# Reading a Binder Interface on SpoVG, Round by Round

One side of this site is a loop where a phenylalanine sits between an asparagine and a threonine, a bulky ring among small polar groups. The target is a SpoVG family protein from Clostridia, and the binder is a 63-residue miniprotein that meets it with two helices.

The effects on binding described here are computed, not measured. The structures are computer models too, so whether any of these designs really binds is unknown.

Target sequence: MNVGVKNLNLTNDPSNFTKAIGTICIEDVFHIEGVTVKRSKDDNIYVQLPQRAYIDKETQEKKYKDVCYPTNKELREQITKVVLESYYEKVKDREDLQEEAQKKTSKSVKSKSKKEEIIEEQEDEEVL

Starting binder, the first template: SEEEIERIEEEIEEVEERIYEVQEQLKAAEDDEEERQRLVDRLARLYDEKDDLKEELEALLEA

Predicted structure:
Amino acid sequence: MNVGVKNLNLTNDPSNFTKAIGTICIEDVFHIEGVTVKRSKDDNIYVQLPQRAYIDKETQEKKYKDVCYPTNKELREQITKVVLESYYEKVKDREDLQEEAQKKTSKSVKSKSKKEEIIEEQEDEEVL
Amino acid sequence: SEEEIERIEEEIEEVEERIYEVQEQLKAAEDDEEERQRLVDRLARLYDEKDDLKEELEALLEA
Repeated sequence: MNVGVKNLNLTNDPSNFTKAIGTICIEDVFHIEGVTVKRSKDDNIYVQLPQRAYIDKETQEKKYKDVCYPTNKELREQITKVVLESYYEKVKDREDLQEEAQKKTSKSVKSKSKKEEIIEEQEDEEVL
Repeated sequence: SEEEIERIEEEIEEVEERIYEVQEQLKAAEDDEEERQRLVDRLARLYDEKDDLKEELEALLEA
């Protein structure tokens, strides 16, 4: 069974447990939106499929279950693998871009520092 | 208490509605990378809030 990632959007805030949000496709023709990549409290990264609430008629309690889910181990593992591969690839791409930006900022700061020797630039540097 | 459970369930429904709204905004903002990133980060906070509320609900149901 073919599983692909239609899109996956990383989150920026490192304090969030939700690390990415996106859409997968099954057999290139069926989309599942609201797929998330999350970090557990034990620092494990996992994939969560969209869930819906329902009321248990026996207990009258609100409970949750997956809207859709794989019925076999091979498909479950394939979904996890495809989504996590996309996640880590995007994380690496973001890290590479951040490294390039830091190099440019470092070079710019070094060059300006040599020229100006501005003593109290801390406030100017931080925000503006 | 049953009142506290009902309040948390209502809060979860409100968060789910907001998630839906932000997801629709994200679809509409396809060419604005800064807006898209802001909406994705808002979604992440909403999903985390939903998870926190669900954990609180589970704790109340076990008591």

The phenylalanine is the target's F17, on a loop with T11, N12, N16 and T18. Beside the loop are strands carrying I21, E33, T36, K38, E61, K62 and Y64.

In each round, mutations are made together on the template, the best design so far. Try to guess each result before reading the solution.

## The lysines at the strand edge

Problem, round 1. What happens with E9->K/D51->E/L57->F? On helix 1, E9 makes a hydrogen bond from its backbone to the target's K62. On helix 2, D51 forms a salt bridge with K38, while L57 has no steady target contact.

Solution. The variant ranks lower, so the template stays. The model offers no reliable pose for it, so new contacts can't be read. One plausible factor is that K9 puts a positive charge near the positive K62.

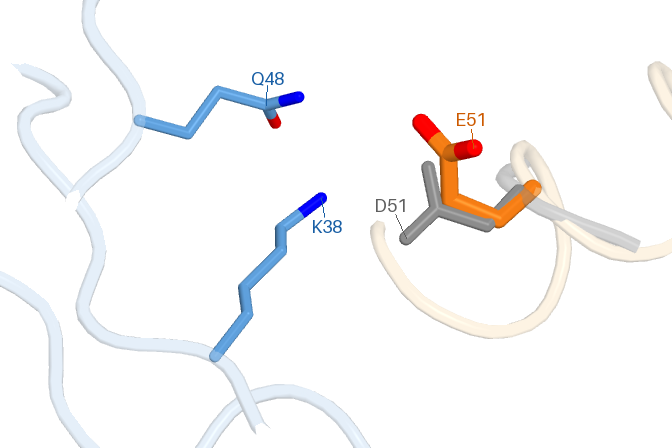
Close-up of D51->E, with the old side chain gray, the new one orange and the target's K38 and Q48 blue. Each close-up shows one of several predicted models, with close polar atoms joined by dashes; the text goes by what most predictions agree on, which may be fewer bonds.

## The loop from T11 to T18

Problem, round 2. Can helix 2 take R36->H/D41->T/A44->D? R36 only grazes the target's N9. D41 hydrogen-bonds to the backbone of N12 and rests against that residue, and A44 sits against T11 and T18.

Solution. By the model, this variant is less likely to bind, and the template is unchanged. Its pose is too uncertain to interpret. Perhaps the small A44 suits its place between two threonines better than a larger, charged residue does.

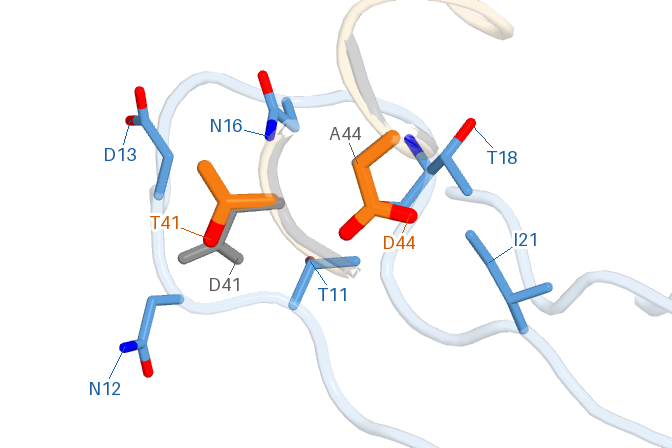
Close-up of A44->D/D41->T, laid onto the earlier design's pose, with the target's T11, N12, D13, N16, T18 and I21.

Problem, round 3. How does the loop respond to L26->I/V40->A/D48->I? L26, on helix 1, has no steady target contact. V40 sits against the target's N9 and T11. D48 lies against N16 and F17, and hydrogen-bonds to T18 and to the backbones of F17 and T18.

Solution. The trio comes out behind in the prediction and is dropped. No dependable pose shows where the new side chains go. A likely cost is at D48, since isoleucine's side chain cannot hydrogen-bond.

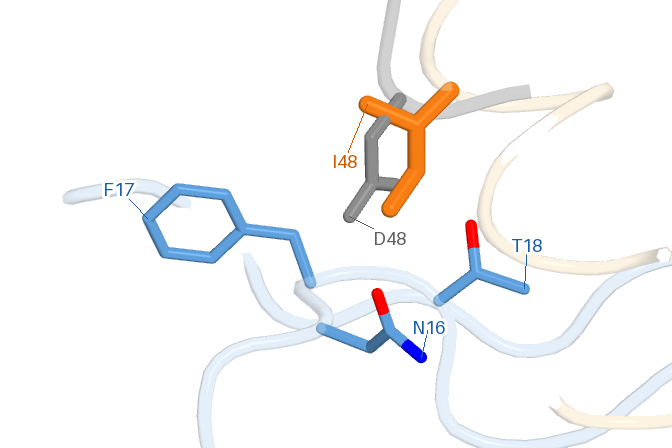
Close-up of D48->I beside the target's N16, F17 and T18.

Problem, round 4. What do A44->G/D48->N/E55->D do on helix 2? A44 and D48 have the loop contacts described above, and E55 forms a salt bridge with the target's K41.

Solution. The variant is predicted to bind worse, and the template holds. Again the modelled pose is too unsure to compare contacts. Asparagine is close to aspartate in size but lacks its charge, which may matter here; the three changes can't be separated.

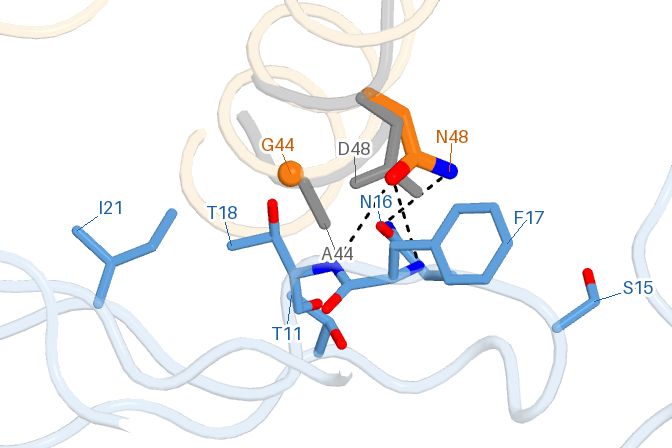
Close-up of D48->N/A44->G with the target's T11, S15, N16, F17, T18 and I21.

## The far end of helix 2

Problem, round 5. What do L39->Y/L61->Q do? L39 has no steady target contact, and L61, near the end of helix 2, rests against the target's E61.

Solution. The pair ranks far higher, and both mutations join the template. Q61 stays against E61 and adds a hydrogen bond to the backbone of K62, while Y39 still lacks a steady contact. Elsewhere, D48 gains a hydrogen bond to N16. The new bond from Q61 plausibly helps, though Y39 may contribute in ways the contacts don't show.

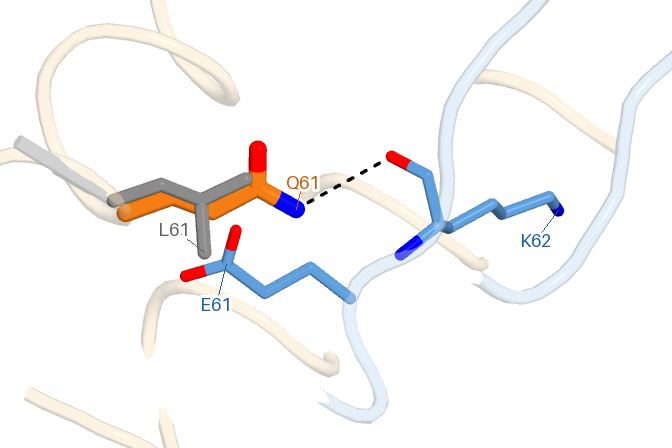
Close-up of L61->Q with the target's E61 and K62.

## The loop again, and the strands beside it

Problem, round 6. Can the new template accept V40->S/D41->R/D51->S? V40 touches the target's N9 and T11. D41 now hydrogen-bonds to both the side chain and the backbone of N12, and D51 pairs with K38.

Solution. It ranks far lower, and the template stays. The variant's pose can't be trusted. Serine at 51 has no charge to offer K38, which may be part of the loss.

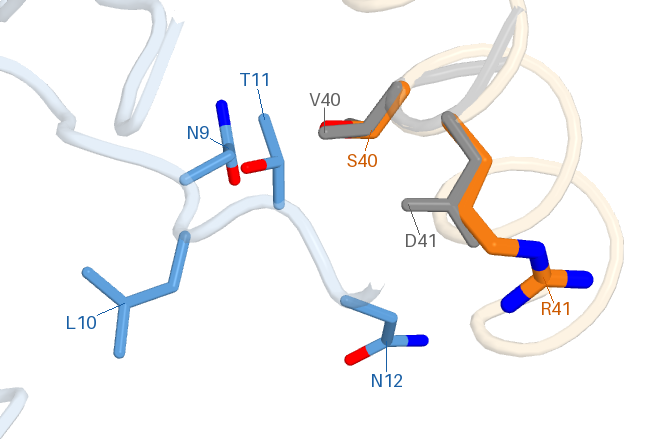
Close-up of D41->R/V40->S, laid onto the earlier design's pose, with the target's N9, L10, T11 and N12.

Problem, round 7. What follows from E16->N/V40->L/Y47->F? E16, on helix 1, just brushes the target's Y64. V40 touches N9 and T11, and Y47 lies against T18, I21 and T36.

Solution. The variant is far inferior by the score, so none of it is kept. Its placement is unclear. Phenylalanine keeps the ring of Y47 but loses the hydroxyl, a possible cost beside two threonines, yet the other mutations could be responsible.

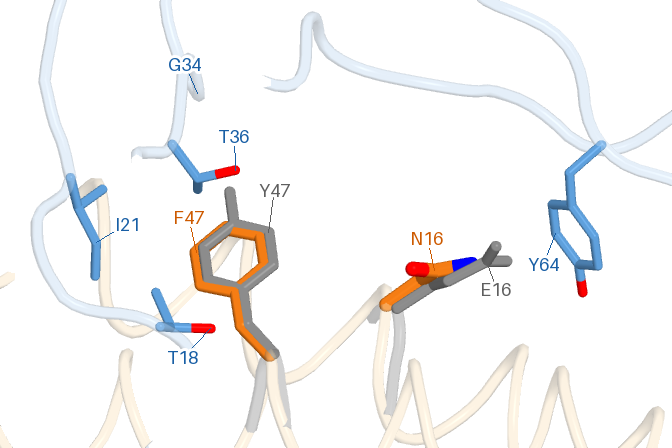
Close-up of Y47->F/E16->N with the target's T18, I21, G34, T36 and Y64.

Problem, round 8. How does the template take V40->L/A44->Q? V40 sits against the target's N9 and T11, and in this template A44 rests against T11.

Solution. The pair comes out far behind in the prediction, leaving the template as it was. The model is not sure of the pose. Both new side chains are larger, so crowding against the loop is a reasonable guess.

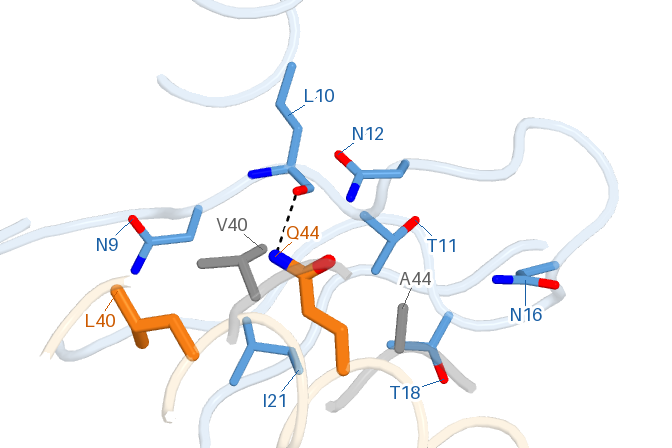
Close-up of A44->Q/V40->L with the target's N9, L10, T11, N12, N16, T18 and I21.

## Helix 1 beside Y64

Problem, round 9. What does helix 1 gain or lose with E16->M/Q23->M/E24->Q? E16 brushes the target's Y64, Q23 grazes G34, and E24 has no steady target contact.

Solution. The trio ranks higher and is carried forward. The new contacts remain light: M16 touches Q51 and Y64 in passing, and M23 does the same with I21 and G34. Methionine's greasy side chain may suit the ring of Y64, but contacts this slight don't fully explain the gain.

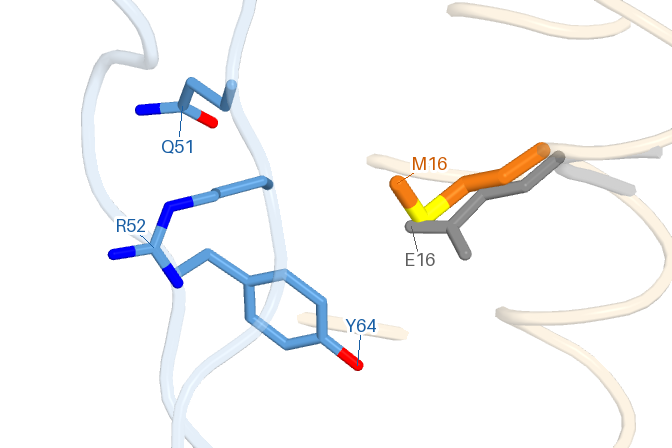
Close-up of E16->M with the target's Q51, R52 and Y64.

Problem, round 10. What happens when position 61 returns to leucine in Q25->E/D52->E/Q61->L? Q25 and D52 have no steady target contact. Q61 rests against the target's E61 and hydrogen-bonds to the backbone of K62.

Solution. By the model, the variant is much less likely to bind, and Q61 stays. L61 still touches E61 but loses the hydrogen bond to K62, even as M16 settles more firmly against Y64. The lost polar contact is the clearest visible cost.

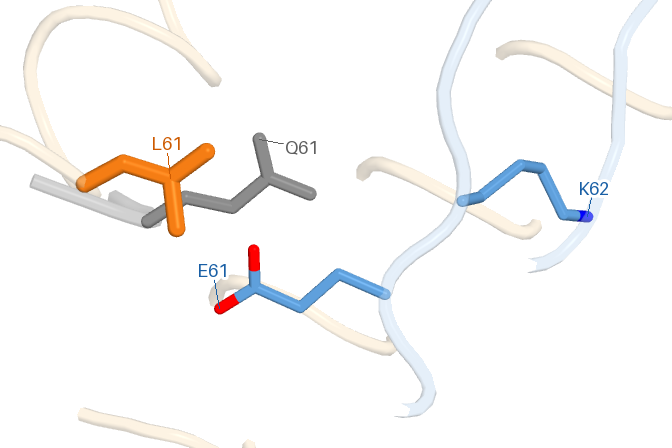
Close-up of Q61->L with the target's E61 and K62.

Problem, round 11. Can greasy residues replace three acids in E9->L/D51->L/E55->I? E9 rests against the target's K62, D51 pairs with K38, and E55 pairs with K41.

Solution. This ranks far lower, and the acids remain. There is no pose firm enough to show new contacts. The simplest reading is charge: three lysines each lose a nearby acid.

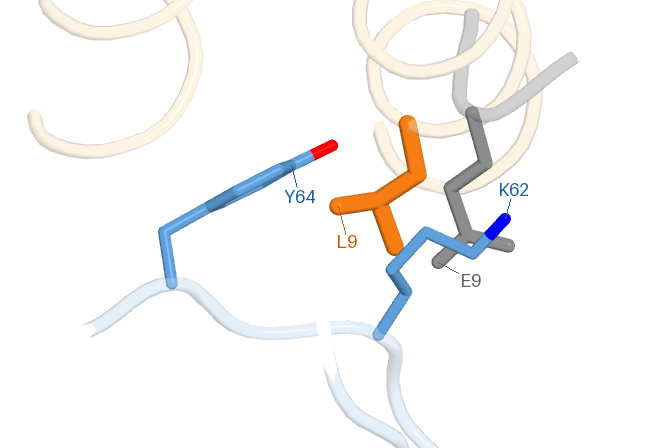
Close-up of E9->L with the target's K62 and Y64.

## The middle of the two helices

Problem, round 12. How do I12->V/Y47->H/K54->H fare? I12, on helix 1, rests against the target's Y64. Y47 touches T18, I21 and T36, while K54 hydrogen-bonds to Q51 and lies against Y64.

Solution. The trio is predicted to bind far worse, so the template is kept. V12 still meets Y64, H47 loses I21, and H54 loses its hydrogen bond to Q51. M16 gains Y64 and A44 gains T18, but those additions don't offset the rest. Histidine's smaller, more polar ring may suit I21 less well than tyrosine.

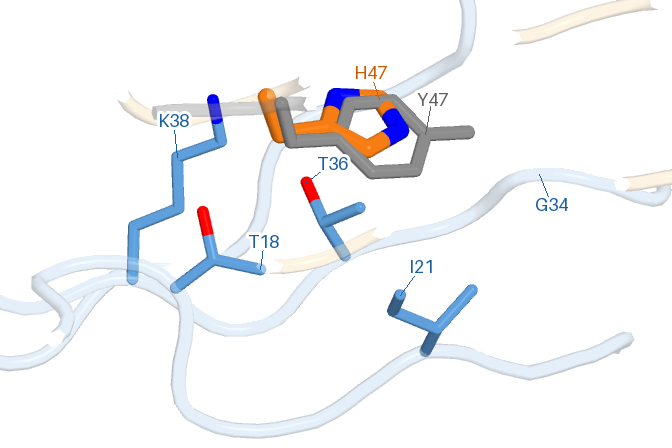
Close-up of Y47->H with the target's T18, I21, G34, T36 and K38.

Problem, round 13. Does keeping the charge but changing the size work in D41->E/A44->T? D41 hydrogen-bonds to the side chain and backbone of the target's N12 and rests against it. A44 sits against T11 and N16.

Solution. The pair ranks far lower and is set aside. T44 keeps its contacts and adds T18, but E41 has no steady target contact. Nearby, Q37 loses N12, V40 loses T11, and D48 loses its hydrogen bond to N16. Glutamate's extra length is a likely problem at 41.

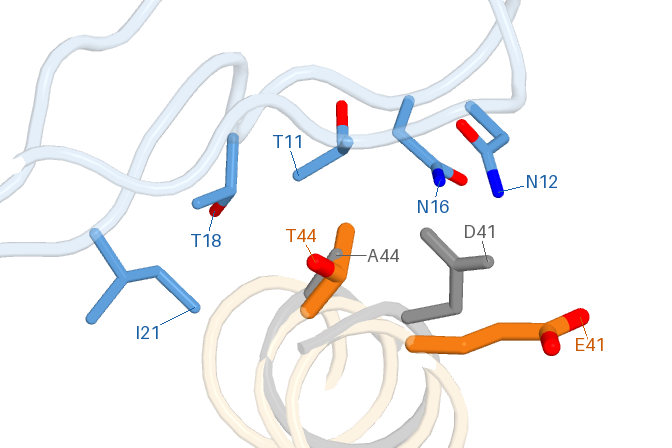
Close-up of A44->T/D41->E with the target's T11, N12, N16, T18 and I21.

Problem, round 14. What about E13->D/L43->M/K50->E? In the current template E13, on helix 1, has no steady target contact, and neither does K50. L43, on helix 2, rests against the target's I21.

Solution. The variant comes out ahead in the prediction, and all three mutations enter the template. D13 forms a salt bridge with K62, M43 stays against I21, and E50 remains without a steady contact. M16 and A44 gain contact with Y64 and T18, while D41 no longer rests against N12. The new pairing of opposite charges may help, though its share is unknown.

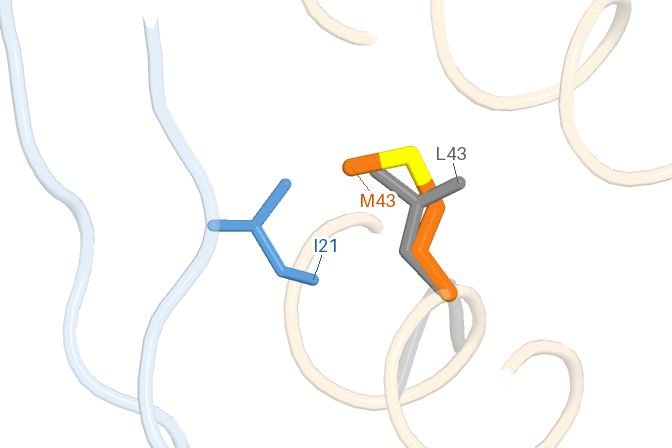
Close-up of L43->M with the target's I21.

## From E33 across to K62

Problem, round 15. Do larger side chains help in K27->Y/L57->Y/Q61->R? K27, on helix 1, forms a salt bridge with the target's E33. L57 grazes K62 and Y64, and Q61 touches E61 and hydrogen-bonds to the backbone of K62.

Solution. The trio is inferior by the score, and the template stands. Yet contacts appear: Y27 hydrogen-bonds to T23 and rests against E33, Y57 hydrogen-bonds to the backbone of K62 and meets Y64, and R61 pairs with E61. Losing K27's positive charge near E33 may hurt, but the contact list alone would not predict this result.

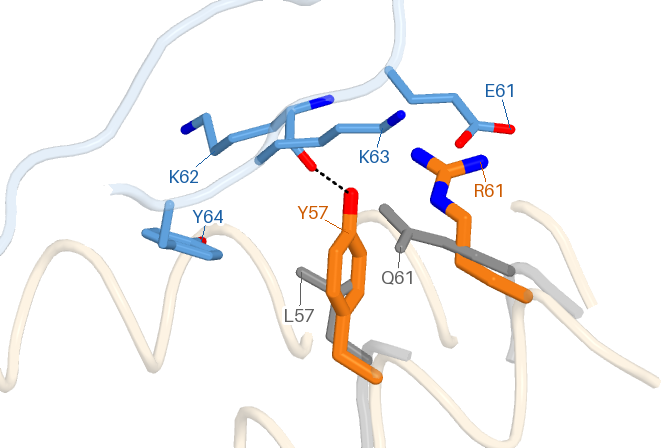
Close-up of Q61->R/L57->Y with the target's E61, K62, K63 and Y64.

Problem, round 16. What does D48->N/Q61->L do? D48 hydrogen-bonds to the target's N16 and T18 and to the backbones of F17 and T18, and rests against N16 and F17. Q61 has its contacts with E61 and K62.

Solution. It ranks far lower, and both residues stay. N48 keeps only its contact with N16, and L61 only its contact with E61. K27 and D41 gain contact with E33 and N12. The lost hydrogen bonds fit the drop, though the two positions can't be weighed separately.

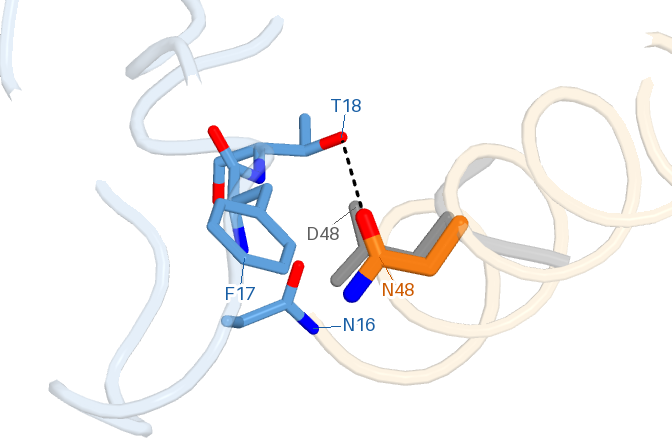
Close-up of D48->N with the target's N16, F17 and T18.

## Across the loop and out to the helix 1 edge

Problem, round 17. Can small polar residues serve in V40->S/D48->S/D51->N? V40 rests against the target's N9 and T11, D48 holds the N16 to T18 stretch, and D51 pairs with K38.

Solution. The variant is far less likely to bind, by the model, and is not adopted. Its pose is not settled enough to describe. Two negative charges and a greasy side chain disappear together, a plausible combined cost.

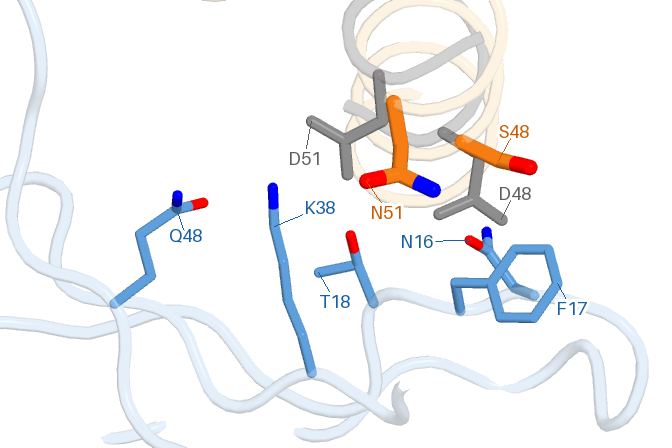
Close-up of D48->S/D51->N with the target's N16, F17, T18, K38 and Q48.

Problem, round 18. What follows from D13->G/L26->I/V40->F? D13 pairs with the target's K62, L26 grazes N9, and V40 rests against N9 and T11.

Solution. This one ranks lower, and the template is unchanged. G13 and I26 have no steady target contact. F40 keeps N9 and reaches I21 but leaves T11, while D41 regains contact with N12. Glycine has no charged side chain to pair with K62, a likely part of the loss.

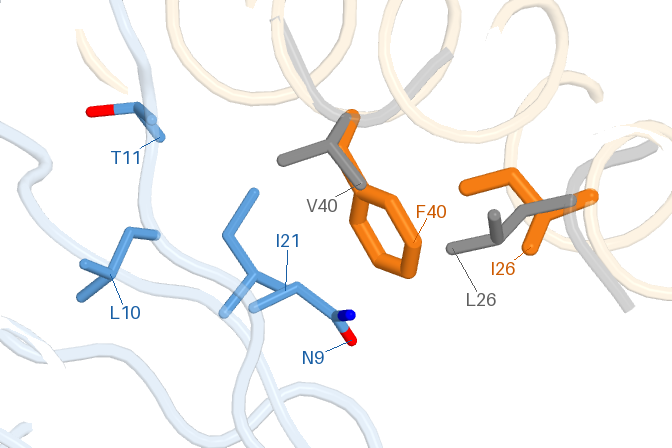
Close-up of V40->F/L26->I with the target's N9, L10, T11 and I21.

Problem, round 19. Do V15->T/D52->E matter? Neither V15, on helix 1, nor D52, on helix 2, has a steady target contact.

Solution. The two designs score about level, so the template stays. T15 and E52 make no steady target contact either, which fits the flat result.

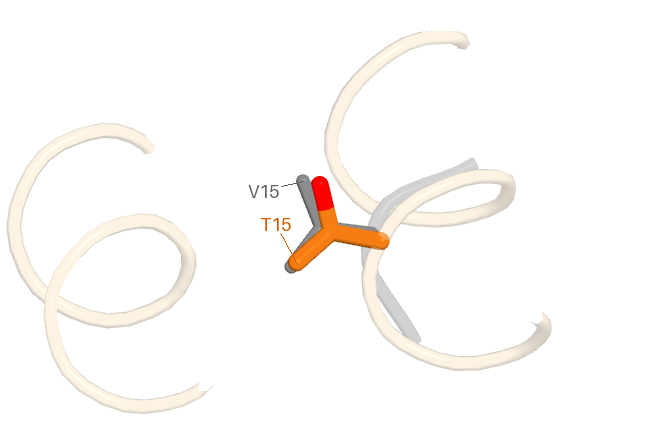
Close-up of V15->T, with no target residue close enough to be drawn.

## The finished design

The best design is the template from round 14, carrying the mutations of rounds 5, 9 and 14. It ranks far higher than the starting binder, by prediction alone.

Final binder: SEEEIERIEEEIDEVMERIYEVMQQLKAAEDDEEERQRYVDRMARLYDEEDDLKEELEALQEA

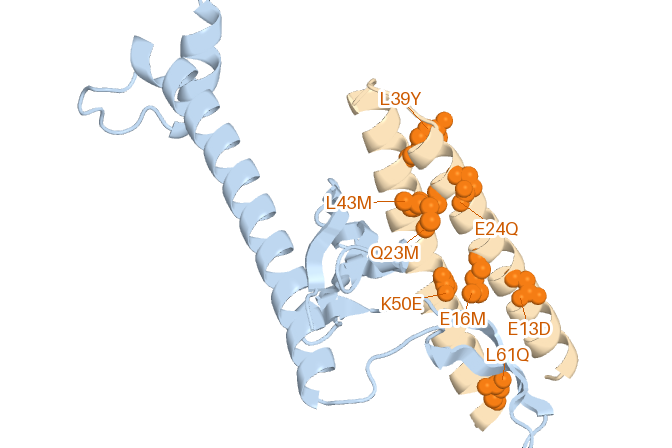
The whole final complex, target pale blue and binder pale orange, with the side chains that differ from the start as orange spheres.

## What this target wants from a binder

For the loop, the predictions favor aspartate at binder positions 41 and 48, facing the target's N12 and its N16 to T18 stretch. Every replacement tried at either position ranks lower, including glutamate at 41 and asparagine at 48, though always alongside other mutations. Between them, valine at 40 and alanine at 44 are the safest choices: smaller and larger substitutes both lose, again in company.

Toward the strands, keep tyrosine at 47, near T18, I21 and T36. Leucine and methionine both rest against I21 from position 43, and the trio containing methionine ranks higher.

Around the lysines, the predictions favor acids: D51 near K38, E55 near K41, and E9 and D13 near K62. Swapping one acid for the other at 51 or 55 appears only in losing sets, so length may matter as well as charge. Lysine or leucine at 9, and glycine at 13, also appear only in losing sets. K27 supplies the opposite charge for E33.

At position 61, glutamine is the best-supported choice, touching E61 and hydrogen-bonding to the backbone of K62. Both sets that return it to leucine fall far behind, and the set with arginine also loses. Methionine at 16, near Y64, belongs to a winning set, but its own share is unproven.

The predictions advise against removing charge beside the lysines, crowding the loop, or judging a design by its number of contacts: round 15 adds several and still ranks lower.